# Nanobody mutants against PqqD

The target was the pyrroloquinoline quinone biosynthesis peptide chaperone PqqD from Alphaproteobacteria.

Target sequence: MKDRILISEESVPKFSSHVKLEFNKQREQWVVLAPEKLMVPDETSVAILKFCDGKSTIRSIIDKLTAQYKAKREVISRDVTGLIQDLADKGFMVTVNEGQD

Starting nanobody, numbered sequentially rather than by an antibody scheme: QVQLQESGGGLVQAGGSLRLSCAASGRSISDYNVGWYRQAPGKEREFVATIIKPGWEKYADSVKGRFTISRDNAKNTVYLQMNSLKPEDTAVYYCAAKLEKGVSFASEGDTRLYWGQGTQVTVSS

Modelled complex:
């Protein structure tokens, strides 16, 4: 039985196999590519997903975004965790130490 | 579809202030990332400021500390408060909006950037 991957500030997120974020020059926008799917992240999502490299904790991502945006940390934390949890629930994101491929 | 109309531009002395407005119609501005851009004669359009939602504001380095972007959802309007204006701020200012709704499939969502018509700001020395 597969348990839900729970996202926390200690989690180190990365994209699932065959899922990637890239800039699409024809569309002039960032896209998330998965098998048989092309998705368009909004600006908040792009800002967050650029740091999801399998090397940064969510805490570090939140700190970096708080430095870039004039934002309350609580708001950024909620938005970051919420996005990454949603993508993990959908199978597009995993964590380095909890989500074995 | 969202339609955007800028207002509040004009002629101002260096050191003065202006407040630009970007009024939206057709859709609620609260669903959009709204940004301000500017274009001086003979130059490319450049980023000025963006507000995705409260707490997610970002500014170009050239305007930090002088300009403030804000949103009033009840009036369906985004503002750019411009203080300590310099002749270098002279440009046509445009607002632009893009739907802010997470990660959407390309076949299902409106992913376009919508532009207003622009408002002239002239800062005299």
């Amino acid at each position: 039985m597969k348990d839900r991957i729970l996202i926390s500030e200690e989690s180190v997120p990365k994209f699932s196999s065959h899922v990637k974020l890239e800039f699409n020059k024809q569309r002039e926008q960032w896209v998330v590519l998965a098998p048989e799917k092309l998705m368009v992240p909004d600006e908040t999502s792009v800002a967050i997903l650029k740091f999801c490299d399998g090397k940064s904790t969510i805490r570090s991502i939140i700190d970096k975004l708080t430095a870039q945006y004039k934002a309350k940390r609580e708001v950024i934390s909620r938005d970051v965790t919420g996005l990454i949890q949603d993508l993990a629930d959908k199978g597009f994101m995993v964590t380095v130490n909890e989500g074995q491929d | 579809q969202v339609q955007l109309q800028e207002s509040g531009g004009g002629l101002v002395q260096a050191g003065g202030s202006l407040r630009l407005s970007c009024a939206a119609s057709g859709r609620s501005i609260s669903d959009y990332n709204v940004g301000w851009y500017r274009q001086a004669p003979g130059k490319e359009r450049e980023f000025v400021a963006t507000i995705i939602k409260p707490g997610w504001e970002k500014y170009a380095d050239s305007v930090k500390g002088r300009f403030t972007i804000s949103r009033d959802n009840a009036k369906n309007t985004v503002y750019l408060q411009m203080n300590s204006l310099k002749p270098e701020d002279t440009a046509v200012y445009y607002c632009a909006a893009k739907l802010e709704k997470g990660v959407s499939f390309a076949s299902e969502g409106d992913t376009r950037l919508y532009w207003g018509q622009g408002t002239q700001v002239t800062v005299s020395s």

Every structure and binding outcome here came from computation, not from experiment.

## CDR2 and the CDR3 backbone

The binder bearing W56L and G102N was predicted to bind far worse than the parent sequence, the best design so far, and both mutations were dropped. Binder W56 had rested against target T44, I48, L65, Y69, I76 and D79, hydrogen-bonding to the last, while the binder's G102 backbone had bonded to target D42. Leucine lacks the indole's breadth and NH donor, and asparagine is less flexible than glycine. Either could have mattered, but the mutant could not be placed reliably on the target.

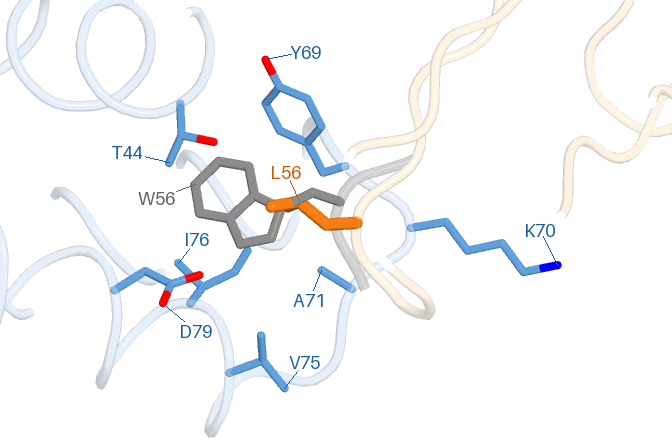
W56L laid onto the parent's pose near target T44, Y69, I76 and D79, with the old side chain gray, the new one orange and target residues blue. Only one of the repeated predictions is pictured each time, with dashes for its possible hydrogen bonds; some don't hold up in repeat predictions, and the text doesn't count them.

For K101E, the predicted change in binding was a decrease, so lysine stayed. Binder K101 had hydrogen-bonded to target D42 through its backbone. Glutamate could offer the same bond, so repulsion from D42 was a plausible cause, though there was no dependable mutant pose to confirm it.

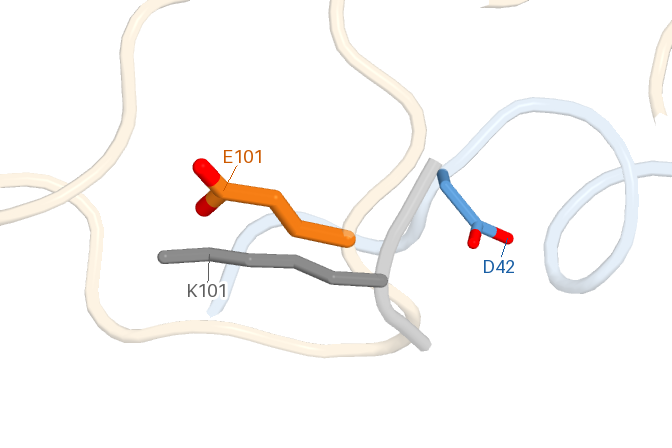
K101E beside target D42.

G102A looked like a large step backward in the predictions and was discarded. Binder G102 had used its backbone to bond with both the backbone and side chain of target D42, whereas the mutant's placement was uncertain. Such a cost for a single methyl suggested tight space or a backbone conformation that favors glycine.

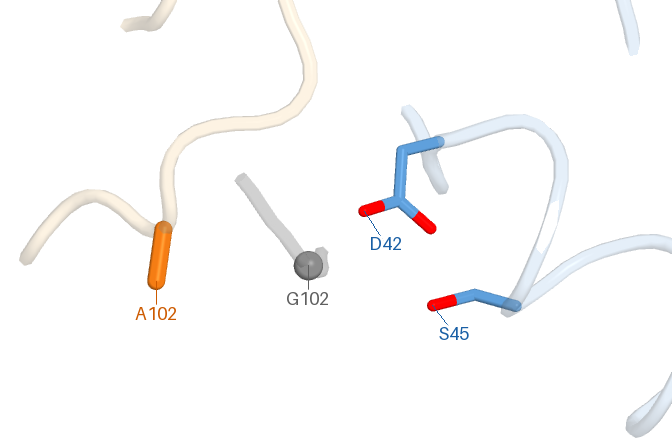
G102A laid onto the parent's pose, with target D42 and S45.

The F105Q mutant was expected to hold the target about as well as the parent sequence, which was retained. Binder F105 had lain against target K37 and M39, while glutamine only grazed those residues and target L38. The aromatic packing apparently contributed little.

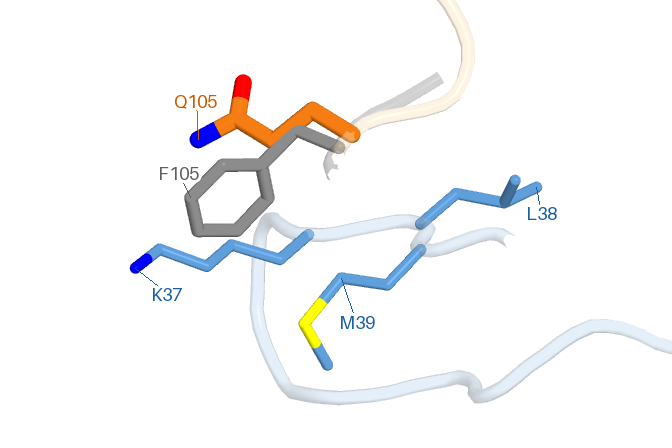
F105Q with target K37, L38 and M39.

I52Y brought a large increase in computed binding and entered the parent sequence. Binder I52 had packed against target E43 alone, while tyrosine also reached target T44 and Y69. Its longer, flat side chain probably covered this helical surface better. Binder W56 also gained contact with target A71, although hydrogen bonds from binder N33 to target E43 and from binder E100 to the target T44 backbone were lost.

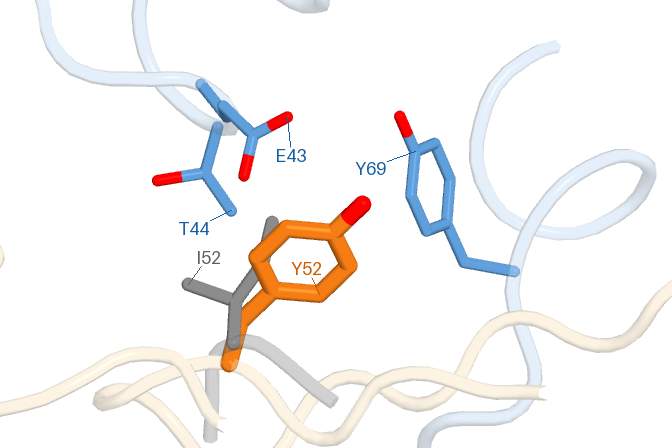
I52Y with target E43, T44 and Y69.

## CDR3 along the target strand and loop

In the model, S104V looked like a wash, and serine stayed. Both residues made the same backbone-to-backbone hydrogen bond with target V40, a pairing that has no direct need for the serine hydroxyl.

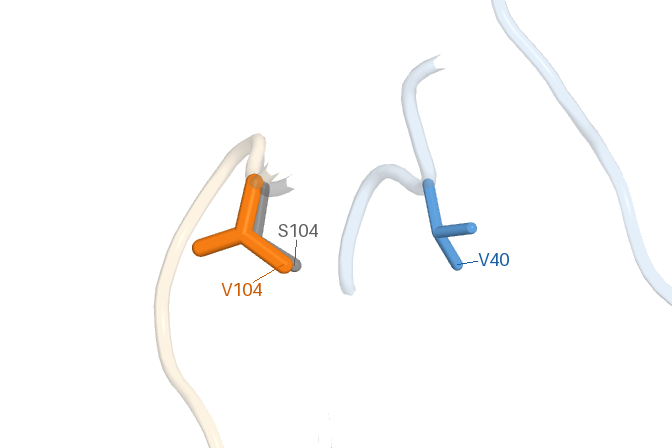
S104V opposite target V40.

The binder carrying F105L and G109A was predicted to stick better than the parent sequence and replaced it. Binder L105 only brushed target L38 and M39, giving up the ring's packing. Binder A109 settled against target V40, where glycine had made no lasting contact. Elsewhere, binder N33 regained its bond to target E43, and binder E100 packed against target T44. A methyl meeting a hydrophobic strand residue seemed the likelier benefit, but neither mutation was tested alone.

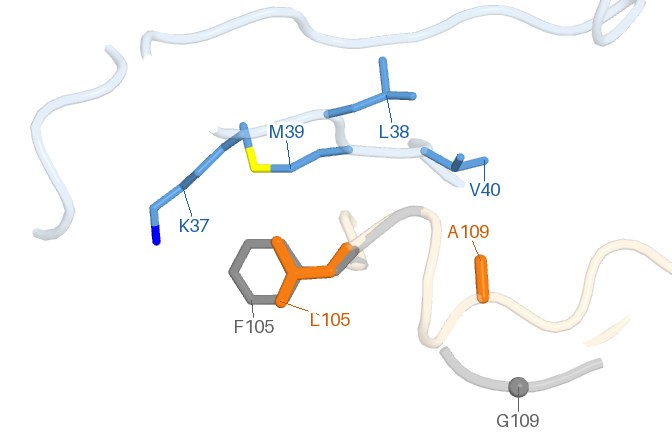
F105L and G109A with target K37, L38, M39 and V40.

Predicted binding showed essentially no change for E100H, which was not kept. Binder E100 had sat close to the like-charged target D42 while hydrogen-bonding to target E43 and T44. Histidine bonded to D42 instead, and the bond from binder N33 to target E43 disappeared. Relief of repulsion may have been offset by the lost bonds.

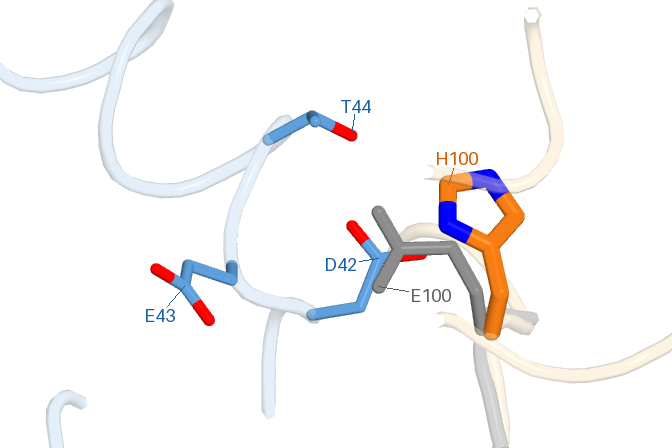
E100H with target D42, E43 and T44.

S104P came out as a major setback in the calculations and was rejected. Binder S104 had paired with the backbone of target V40, but proline paired with that of target D42 and touched target L83. Binder K53 picked up contacts with target T44 and D79, while binder W56 lost target A71 and binder E100 lost contacts with T44. Proline has no backbone NH to donate, which probably broke the strand pairing and shifted the binder.

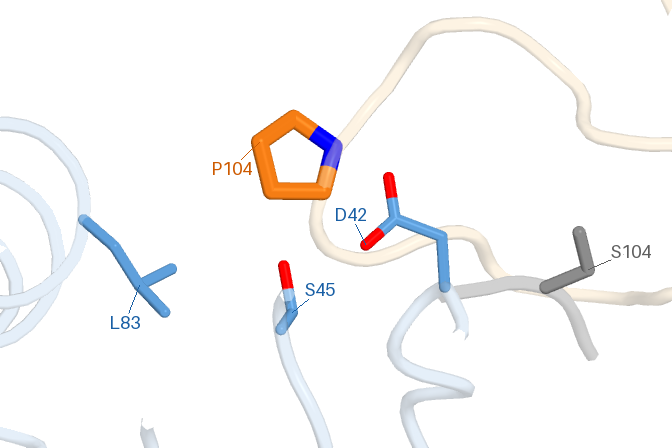
S104P with target D42, S45 and L83, the old binder laid onto the new pose.

## The CDR2 turn and the middle of CDR3

With P54G and L105D, the binder was modelled to bind about as well as the parent sequence, and neither was adopted. Binder P54 had leaned on target T44 and D79, whereas glycine merely skimmed target V75 and D79. Binder D105 replaced leucine's faint contacts with a salt bridge to target K37. Target E43 also exchanged its hydrogen bond with binder N33 for one with binder Y52. Gains and losses may have cancelled, or each may have been small.

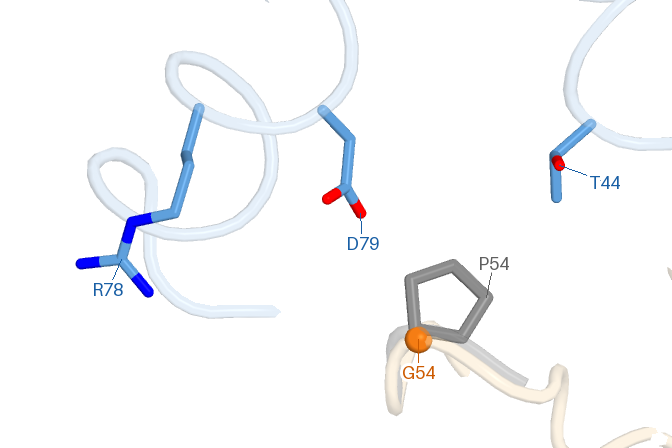
P54G with target T44, R78 and D79.

For G55L with G102L, computed binding decreased, so both glycines stayed. Binder position 55 remained marginal, near target K70 and now A71. Binder L102 lay against target P41 but lacked glycine's hydrogen bonds to target D42. Given the G102A result, that loss was the likelier cause, though the contacts did not explain why this bulkier mutant suffered less.

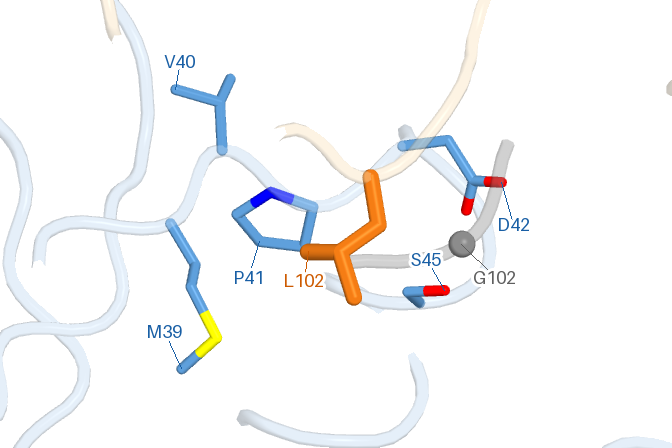
G102L with target M39, V40, P41, D42 and S45.

The V103I and L105R mutant looked like a step backward in predicted binding and was set aside. Binder I103 kept valine's contacts with target M39 and P41 and extended to target L83 and L87, while binder R105 was as loosely engaged as leucine. Binder K53 gained contact with target T44, and binder W56 lost target A71. The larger isoleucine may have nudged the pose, or arginine may have been unwelcome near target K37; the pair did not separate these possibilities.

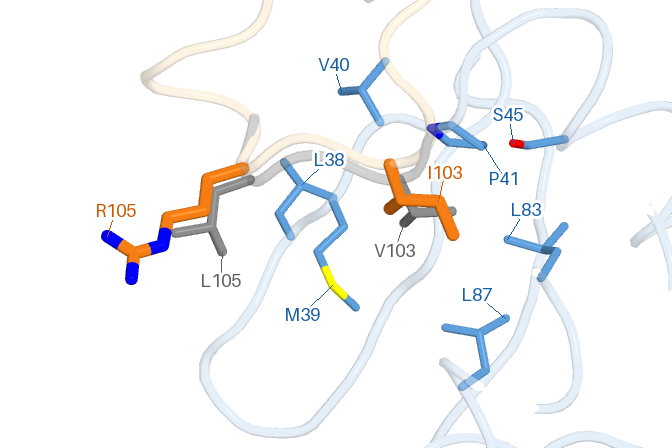
V103I and L105R with target L38, M39, P41, L83 and L87.

## Around target D42, E43 and K70

The binder bearing N33R was expected to stick about as well as the parent sequence, so asparagine remained. Its hydrogen bond to target E43 became a salt bridge with arginine. The cost of desolvating and ordering a long charged side chain may have absorbed any gain.

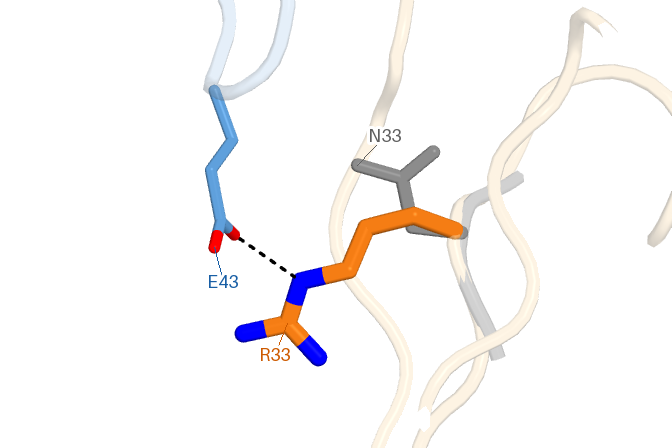
N33R beside target E43.

E100A with S104V gave an increase in predicted binding, and both joined the parent sequence. Binder A100 still touched target D42, shedding the charge conflict along with glutamate's hydrogen bonds to target E43 and T44. Binder V104 kept the backbone bond to target V40. S104V had been neutral in an earlier parent, which pointed toward E100A, although valine's preference for strands could have helped here. Because E100H had also removed the charge without benefit, alanine's small size may have mattered too.

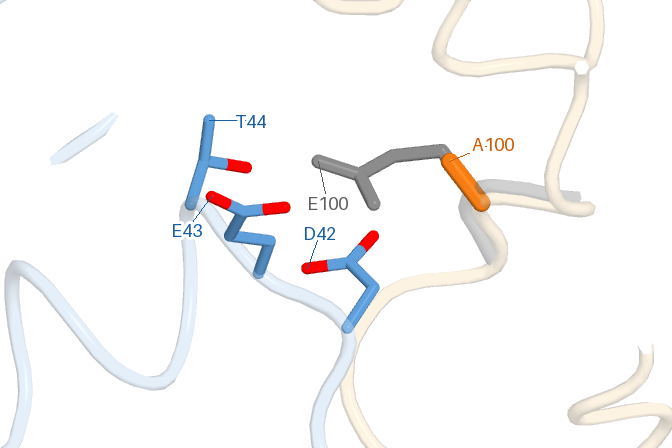
E100A with target D42, E43 and T44.

The E57I and T111P mutant amounted to a computed draw and was not carried forward. Binder I57 preserved glutamate's main-chain bond to target K70, suggesting that the side chain mattered little. Binder T111 had scarcely reached target Q29 and V40, and proline grazed only Q29. Binder P54 lost its contact with target D79.

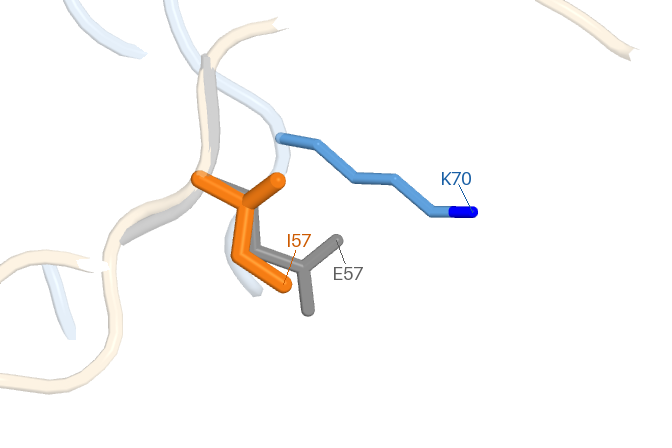
E57I beside target K70.

The binder with N33D and K101R was predicted to bind on a par with the parent sequence, which stayed. Binder N33 was by then only lightly touching target E43, and aspartate put a like charge beside it. Binder R101 kept lysine's positive charge and backbone bond to target D42, while binder P54 again lost target D79. Any repulsion at E43 was apparently mild or compensated.

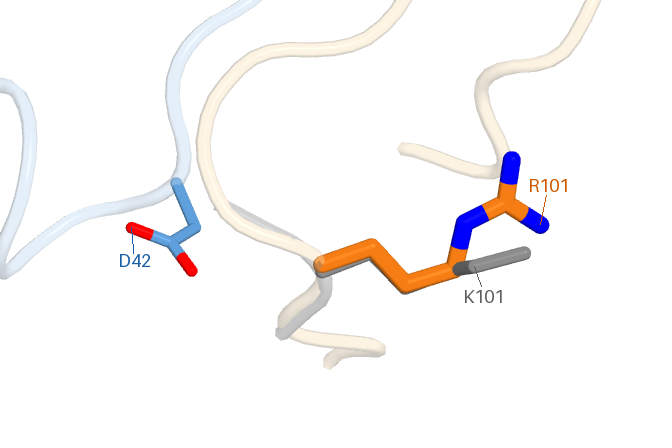
K101R beside target D42.

## The whole interface

The best design carried I52Y, E100A, S104V, F105L and G109A. It was predicted to bind far better than the start, with a confidently modelled interface.

Final sequence: QVQLQESGGGLVQAGGSLRLSCAASGRSISDYNVGWYRQAPGKEREFVATIYKPGWEKYADSVKGRFTISRDNAKNTVYLQMNSLKPEDTAVYYCAAKLAKGVVLASEADTRLYWGQGTQVTVSS

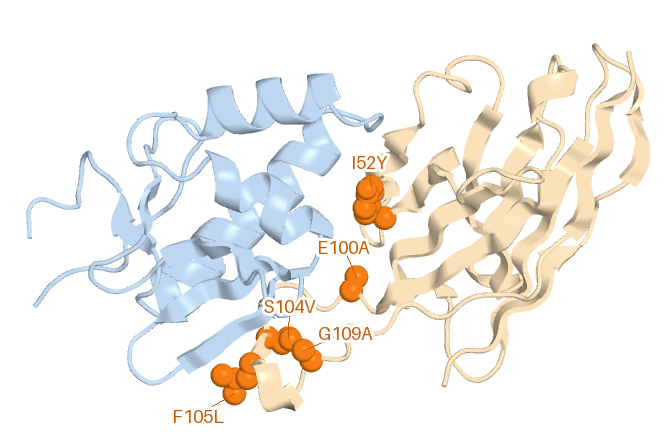
The final complex, with the target pale blue, the binder pale orange and side chains that differ from the start as orange spheres.

On the target's helices, the predictions favored large aromatics in CDR2: binder Y52 across target E43, T44 and Y69, and probably binder W56 against the patch around target I48, L65 and I76, with a hydrogen bond to target D79.

Along the target's strand and loop, they favored backbone pairing of binder positions 102, 104 and 106 with target D42, V40 and L38, respectively. That meant glycine at 102 and a residue with a free NH, such as serine or valine, at 104. They also favored lysine or arginine at binder 101 and, on the evidence of paired mutations only, alanine at 100 and 109 and valine at 103.

The predictions disfavored a side chain at binder 102, proline at 104 and glutamate at 101. Binder positions 33, 57 and 111 appeared tolerant, as did 105 with the possible exception of arginine, and mutants with new salt bridges to target E43 or K37 brought no net predicted gain.